Mutating a minibinder against a YceI family protein

The target is a YceI family protein from Halomonadaceae: MRSAIALIIGVWMMGWLSTAQADATAWDIVQDESRLGFVATQDGDEFEGEFAEFETEIRFSKAALEESRFDVTIDVTSIDAGNSQRNDALPDEEWFFFERFPQASYVTSAIREGDEAPFEALGTLTLRGIEREVVLPFEWRTDGDRASMQGRTTLNRTDFGIGQGEWAEDDTVAYPVEVVVDLTLERSD

The starting design is a 67-residue minibinder: MSANERTLEALLASGDKFLLIRFLRFLQKREAAAARDGSSPPAERAENRELIRRAKQGLREMREAKR

In silico complex, binder last:
Amino acid sequence: MRSAIALIIGVWMMGWLSTAQADATAWDIVQDESRLGFVATQDGDEFEGEFAEFETEIRFSKAALEESRFDVTIDVTSIDAGNSQRNDALPDEEWFFFERFPQASYVTSAIREGDEAPFEALGTLTLRGIEREVVLPFEWRTDGDRASMQGRTTLNRTDFGIGQGEWAEDDTVAYPVEVVVDLTLERSD
Amino acid sequence: MSANERTLEALLASGDKFLLIRFLRFLQKREAAAARDGSSPPAERAENRELIRRAKQGLREMREAKR
Repeated sequence: MRSAIALIIGVWMMGWLSTAQADATAWDIVQDESRLGFVATQDGDEFEGEFAEFETEIRFSKAALEESRFDVTIDVTSIDAGNSQRNDALPDEEWFFFERFPQASYVTSAIREGDEAPFEALGTLTLRGIEREVVLPFEWRTDGDRASMQGRTTLNRTDFGIGQGEWAEDDTVAYPVEVVVDLTLERSD
Repeated sequence: MSANERTLEALLASGDKFLLIRFLRFLQKREAAAARDGSSPPAERAENRELIRRAKQGLREMREAKR
């Protein structure tokens, strides 16, 4: 039987030309060259601290900002505020309440060119169970398969319920806390 | 003079608001525990309440002086 003329359907299945949007580059942090820090003030004196443990899922390319995103998970219990007296207070309900809120997160909704910094991230910070939109201005420098990222933003600790009761006034620990992000990254894709 | 009274006097003299607040919180937790446990000696409980009052007063004074 030779009469099975299968009409070869030269069907134009793809009638649109769409430029595929380039994915942003995936990056892994170099943990021992990266820091998630902060600057706070106690009794008028600045002190530095950090979160020693955090994980990232980072995509970033200057050519693909619409595909760029940061997704950061922070182990709040890894905080070090520079001395034992501060550190002993931080697990308490009045502060971070580690037992209930051991993690914080920052997840971007957009990354764009910035006004005062080259770029800015628009994202939701979840800390002590409270969600706030936080804009993070940052710089990004790429050198081959490595990059660096520096960002700073100032938060008000009371927006996240950090320091309640006798700590709620700003006369012992000030309200502004500067977050300082300093990442070294390697291309992972 | 009890150890807690000596501690409070040292903190009031130093003007260290951070540590004074930490100590006040310690005293308040101690009072809450005593309220739940009916076996606490009345004199110790009365002293602890007086130390709370003095710590709060000292904290108010430090705050007013810094304005």

All structures here are computer models, and every effect on binding is predicted from them rather than measured.

The first variant, L19Q, leaves predicted binding about the same as in the starting design. Leu19, in the binder's second helix, rests against the target's Gln85, and glutamine does likewise, while a few contacts shift elsewhere. This position does not appear to need a hydrophobic side chain. The starting design remains the running best.

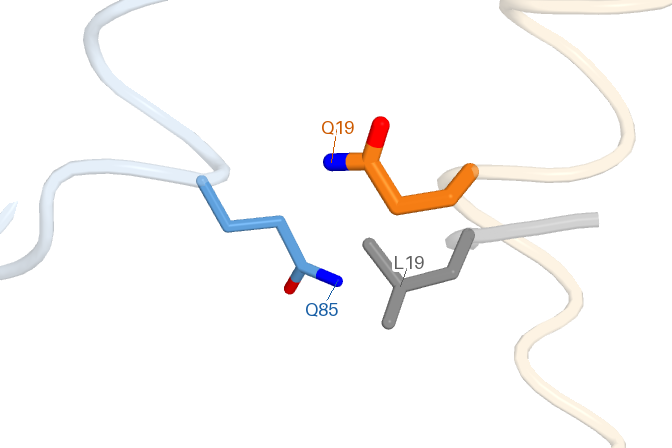
L19Q beside the target's Gln85, with the old side chain in gray, the new one in orange and the target residue in blue. Here and below, any dashes link polar atoms that lie close in one sampled model; only those that persist from model to model count as bonds in the text.

Combining R22P, Q28E and G58A makes predicted binding far weaker. The binder's Arg22 hydrogen-bonds to the backbone of the target's Gln85 and lies against Asp88, Ala89 and Trp167, whereas binder residues Gln28 and Gly58 make no consistent contact. The variant cannot be placed reliably on the target. Proline could both remove those contacts and distort the second helix, though its effect is not isolated.

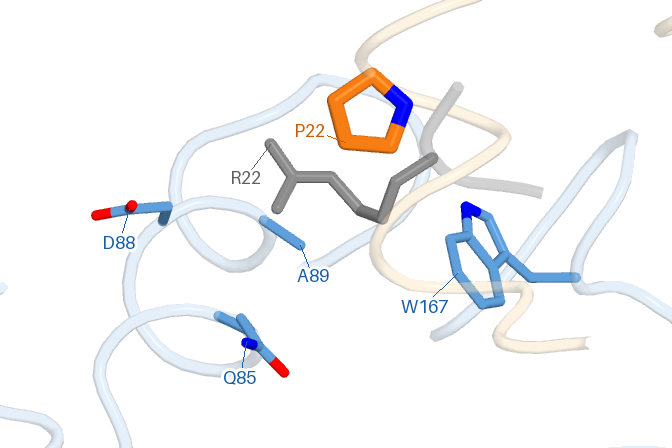
R22P with the target's Gln85, Asp88, Ala89 and Trp167.

With F18Y alone, predicted binding is also far weaker. Phe18, in the binder's second helix, nestles among the target's Gln42, Gln85, Arg86, Trp167, Thr172 and Val173. Tyrosine adds only a hydroxyl, yet the model finds no dependable bound arrangement. In this sequence, the crowded site may struggle to accommodate the extra polar group.

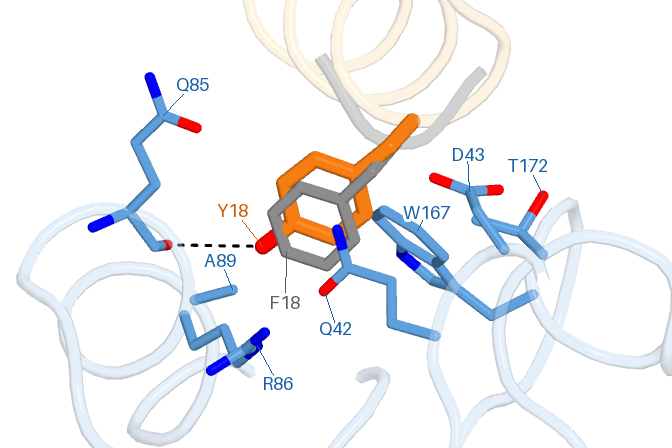
F18Y among target residues including Gln42, Gln85, Arg86 and Trp167.

The next variant carries K17R, I21H and R25L, and is predicted to bind far more weakly. All three sit in the second helix, where Lys17 touches the target's Asp171, Ile21 lies against its Glu166 and Trp167, and Arg25 forms a salt bridge with its Glu94. The new contacts are uncertain, but a more polar residue at 21 or the lost charge at 25 could each be costly.

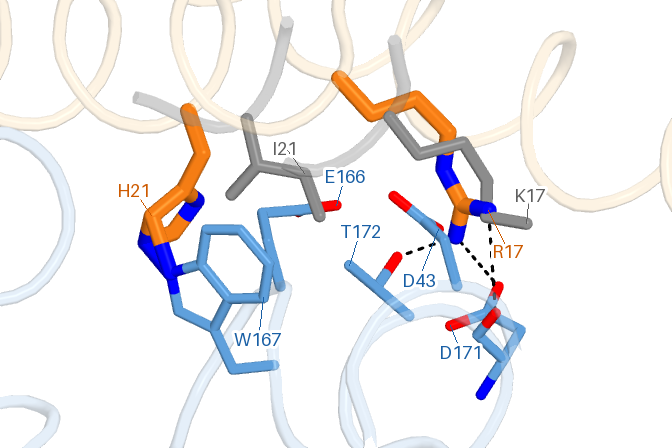
K17R and I21H near the target's Glu166, Trp167, Asp171 and Thr172.

F18N, I21L and R25E together give far weaker predicted binding, with no trustworthy placement of the binder. Asparagine removes the aromatic ring beside the target's Trp167, leucine reshapes a neighboring contact, and glutamate puts a negative charge where arginine paired with the target's Glu94. Lost packing and charge repulsion are both plausible causes.

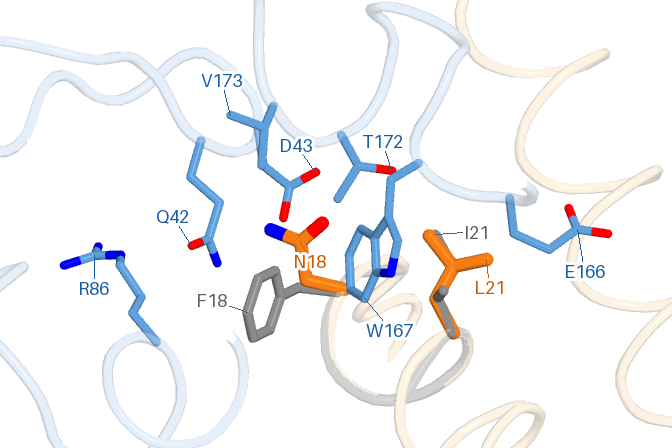
F18N and I21L overlaid on the earlier design's pose, with target residues including Gln42, Glu166 and Trp167.

Predicted binding is essentially unchanged by K29E. Lys29, further along the binder's second helix, only grazes the target's Asp92, and glutamate makes no lasting contact. In the starting design, this side chain seems too loosely engaged for its charge to matter much. The mutation is not kept.

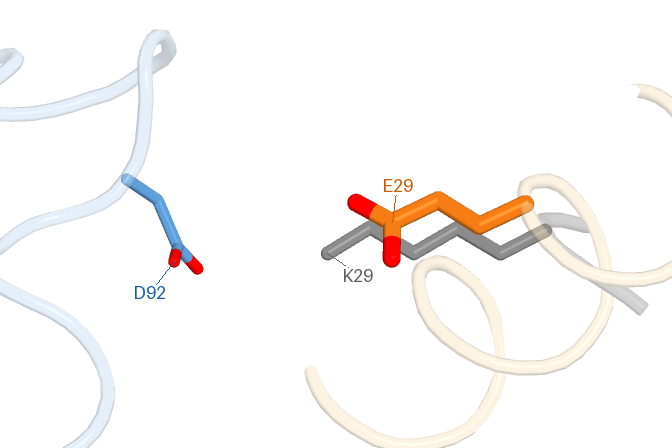
K29E and the target's Asp92.

A variant with F18P, R22W and R63L has far weaker predicted binding. Besides replacing the binder's well-connected Phe18 and Arg22, it removes Arg63 from the third helix. That arginine forms salt bridges with the target's Glu166, Glu169 and Asp171 and hydrogen-bonds to the Glu166 backbone, none of which a leucine side chain can do. The modelled complex is unreliable, and the blame cannot be divided among the three.

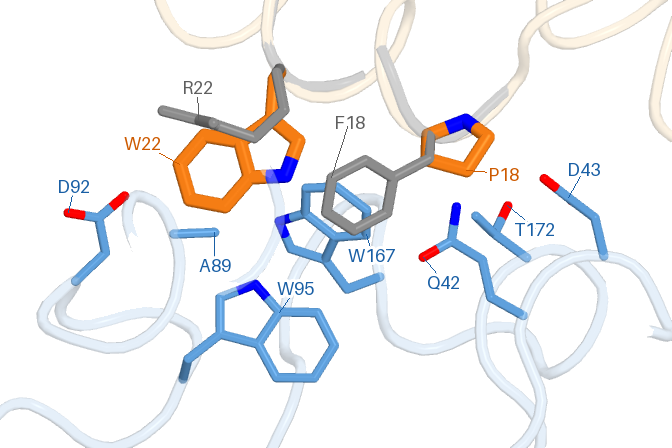
F18P and R22W overlaid on the earlier design's pose, with target residues including Gln42, Ala89, Trp95 and Trp167.

K17I makes predicted binding stronger. Lys17, at the start of the binder's second helix, touches the target's Asp171, and isoleucine keeps that contact while also reaching Thr172. The binder's Lys66 gains a hydrogen bond to the Asp171 backbone as well. A compact, branched side chain may fit this target loop more snugly than a flexible lysine. This variant becomes the running best.

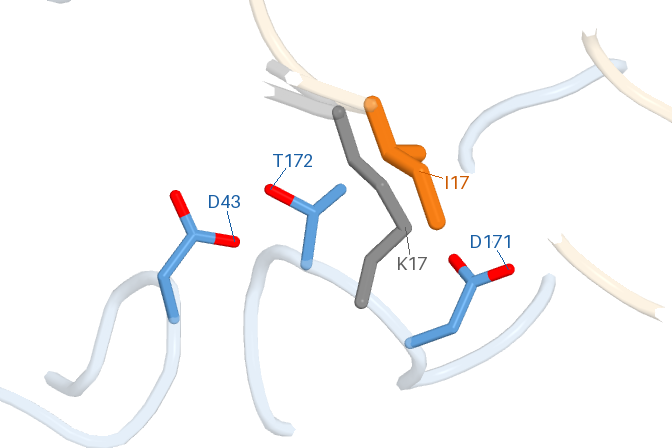
K17I with the target's Asp43, Asp171 and Thr172.

Tried again with Ile17 in place, F18Y gives weaker predicted binding than the running best. Tyrosine retains most of phenylalanine's neighbors but loses the target's Arg86, and the binder's Lys66 loses its hydrogen bond to the target's Asp171. The hydroxyl may nudge this version of the binder out of its preferred position.

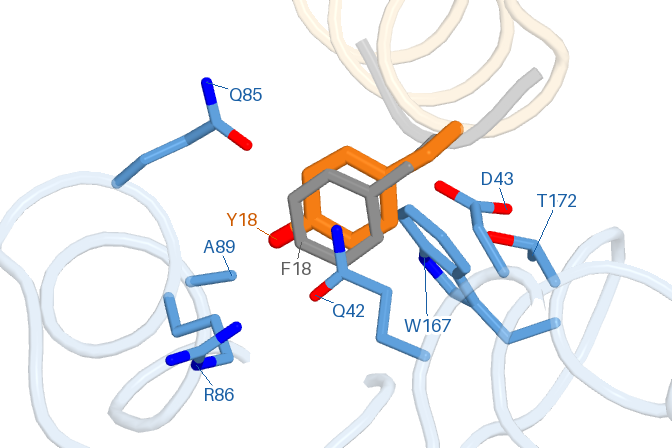
F18Y surrounded by target residues including Gln42, Arg86, Trp167 and Thr172.

Predicted binding also weakens with K29N. In the running best, the binder's Lys29 now forms a salt bridge with the target's Asp92, and the shorter, neutral asparagine holds no contact. This may be why the position matters here although it tolerated glutamate earlier: there is now a charge pair to lose.

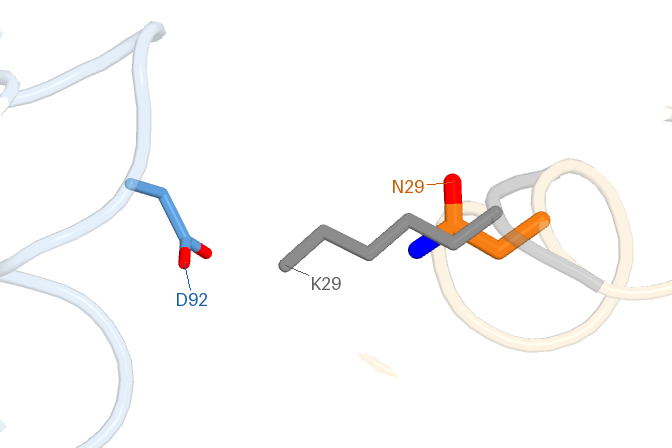
K29N beside the target's Asp92.

E50R makes no appreciable difference to predicted binding. Position 50 lies in the binder's third helix, and neither glutamate nor arginine engages the target from there. Extra positive charge seems to offer little without an acidic partner in reach, and Glu50 stays.

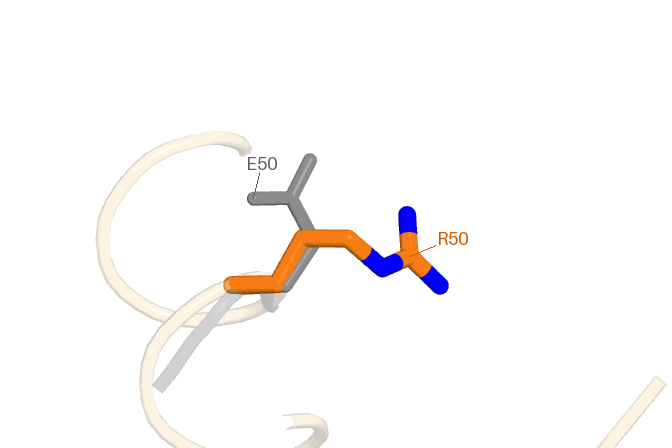
E50R, with no target residue near enough to be drawn.

Together, L19I, L24V and K29E leave predicted binding far weaker. In the running best, Leu19 leans on the target's Gln85, Leu24 brushes its Glu166 and Lys29 pairs with its Asp92; the variant has no convincing docked position. Glutamate could repel Asp92, and the beta-branched isoleucine and valine favor a helix less than leucine does, so several effects may add up.

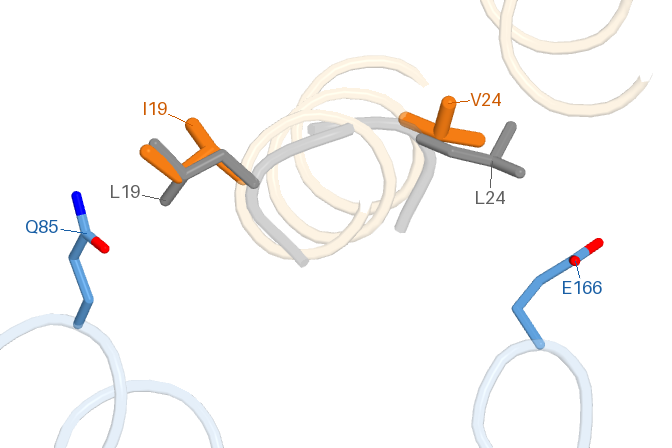
L19I and L24V with the target's Gln85 and Glu166.

The combination of L19Q, R22M and R54M yields stronger predicted binding. Met22 preserves arginine's packing against the target's Asp88, Ala89 and Trp167. It gives up the salt bridge that Arg22 makes with the target's Asp92 at this stage, but the binder's Arg25 picks up that partner. Gln19 still touches the target's Gln85, and binder position 54 makes no regular contact before or after. Methionine may suit the nonpolar surfaces of alanine and tryptophan, though no single mutation can be credited. All three join the running best.

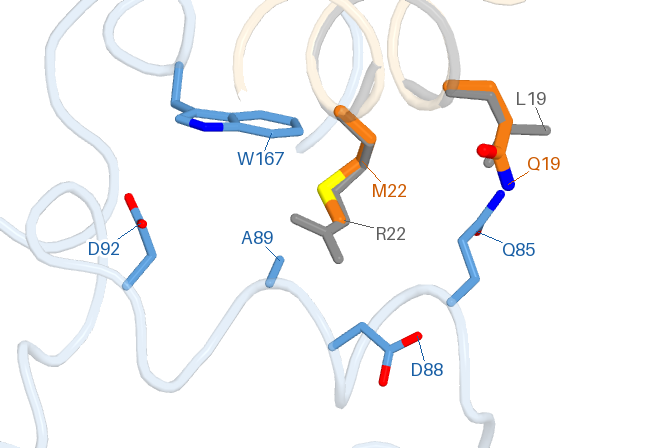
R22M and L19Q with the target's Gln85, Asp88, Ala89, Asp92 and Trp167.

With K29R, predicted binding is weaker. Both lysine and arginine form a salt bridge from this binder position to the target's Asp92, so the contacts do not explain the difference. Lys29 is retained.

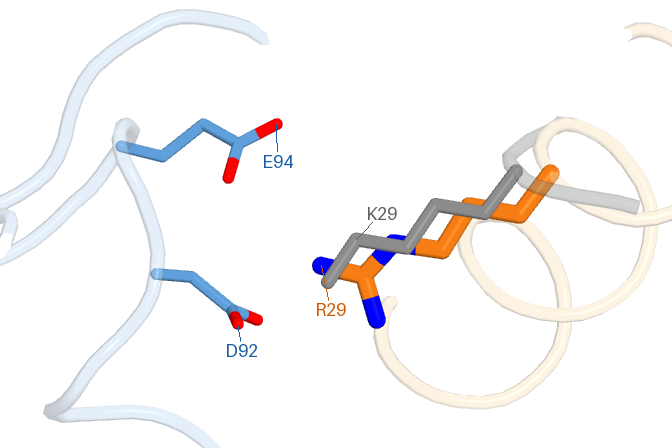
K29R near the target's Asp92 and Glu94.

I17K, Q19L and N48R, which restore two starting residues and alter the third helix, also weaken predicted binding. Lys17 touches the target's Asp171 and Thr172 and even adds a salt bridge to Asp171, Leu19 stays against the target's Gln85, and binder position 48 remains out of contact. Elsewhere, however, the binder's Phe18 loses the target's Thr172, and Arg25 loses its bridge to the target's Asp92. Those losses may outweigh the new charge pair.

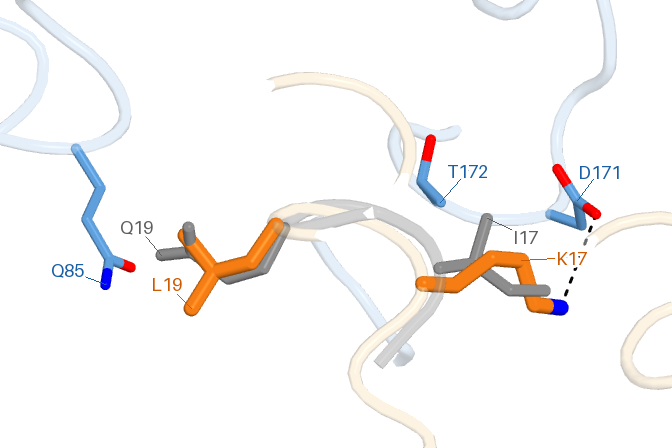
I17K and Q19L alongside the target's Gln85, Asp171 and Thr172.

F18Y returns, now in a binder carrying Ile17, Gln19, Met22 and Met54, and predicted binding is stronger. Tyrosine again keeps the ring's contacts apart from the target's Arg86, but this time its neighbors rearrange. Met22 trades the target's Asp88 for Gln85, which binder residue Gln19 stops packing against, and Leu24 settles onto the target's Glu166. Arg25 stops leaning on the target's Glu94 and hydrogen-bonds to the backbone of its Asp88. Since the same mutation was unfavorable twice before, its benefit appears to depend on the surrounding sequence, perhaps on Met22 one helical turn away. Tyr18 is carried into the running best.

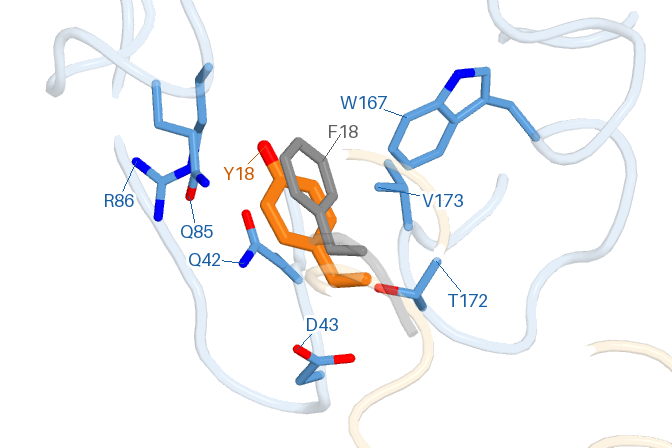
F18Y amid target residues including Gln42, Gln85, Trp167, Thr172 and Val173.

R25K results in weaker predicted binding. The binder's Arg25 lies against the target's Asp88 and Ala89, forms salt bridges with Asp88 and Asp92, and hydrogen-bonds to the Asp88 backbone. Lysine replaces all this with a salt bridge to the target's Glu94. Arginine's broad guanidinium group can engage several oxygens at once, which probably matters here beyond the charge itself.

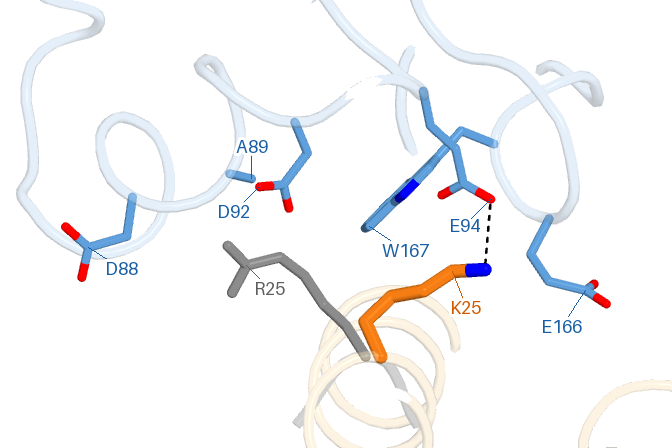
R25K with target residues including Asp88, Ala89, Asp92 and Glu94.

The best design overall carries K17I, F18Y, L19Q, R22M and R54M. Its predicted binding is far stronger than that of the starting design, and its interface is modelled with confidence.

Its sequence is: MSANERTLEALLASGDIYQLIMFLRFLQKREAAAARDGSSPPAERAENRELIRMAKQGLREMREAKR

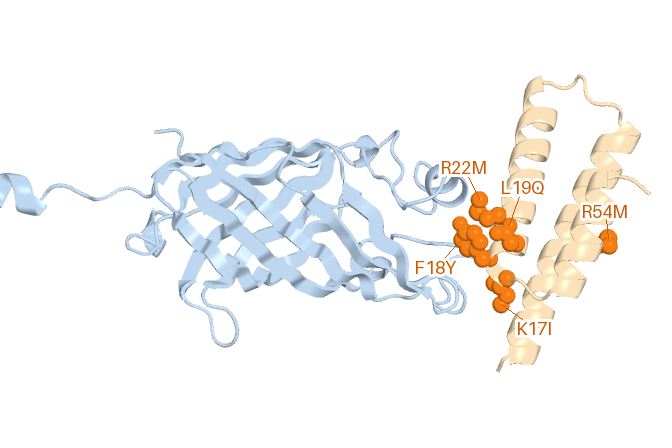
The whole final complex, with the target in pale blue, the binder in pale orange and the side chains that differ from the start as orange spheres.

For this target, the predictions favor a helix with a hydrophobic center flanked by positive charges. The center is an aromatic ring at binder position 18, joined by Ile21 and Met22, all against the target's Trp167. Tyrosine is preferred at 18 only once Gln19, Met22 and Met54 are present; before that, phenylalanine does better. Isoleucine at 17 suits the target loop at Asp171 and Thr172. Position 19 accepts leucine or glutamine, with glutamine hydrogen-bonding to the target's Gln85 in the final model.

Around that center, the models favor specific basic residues: arginine at 25 for the target's Asp88 and Asp92, and lysine at 29 for Asp92. The binder's Arg63 pairs with the target's Glu166 and Asp171, although, like Ile21, it is never changed alone. The predictions argue against exchanging lysine and arginine at 25 or 29, or removing the charge at 29 once it is paired. Combinations that put proline in the contact helix or strip the ring from position 18 fare very poorly, and added positive charge away from the interface brings no predicted gain.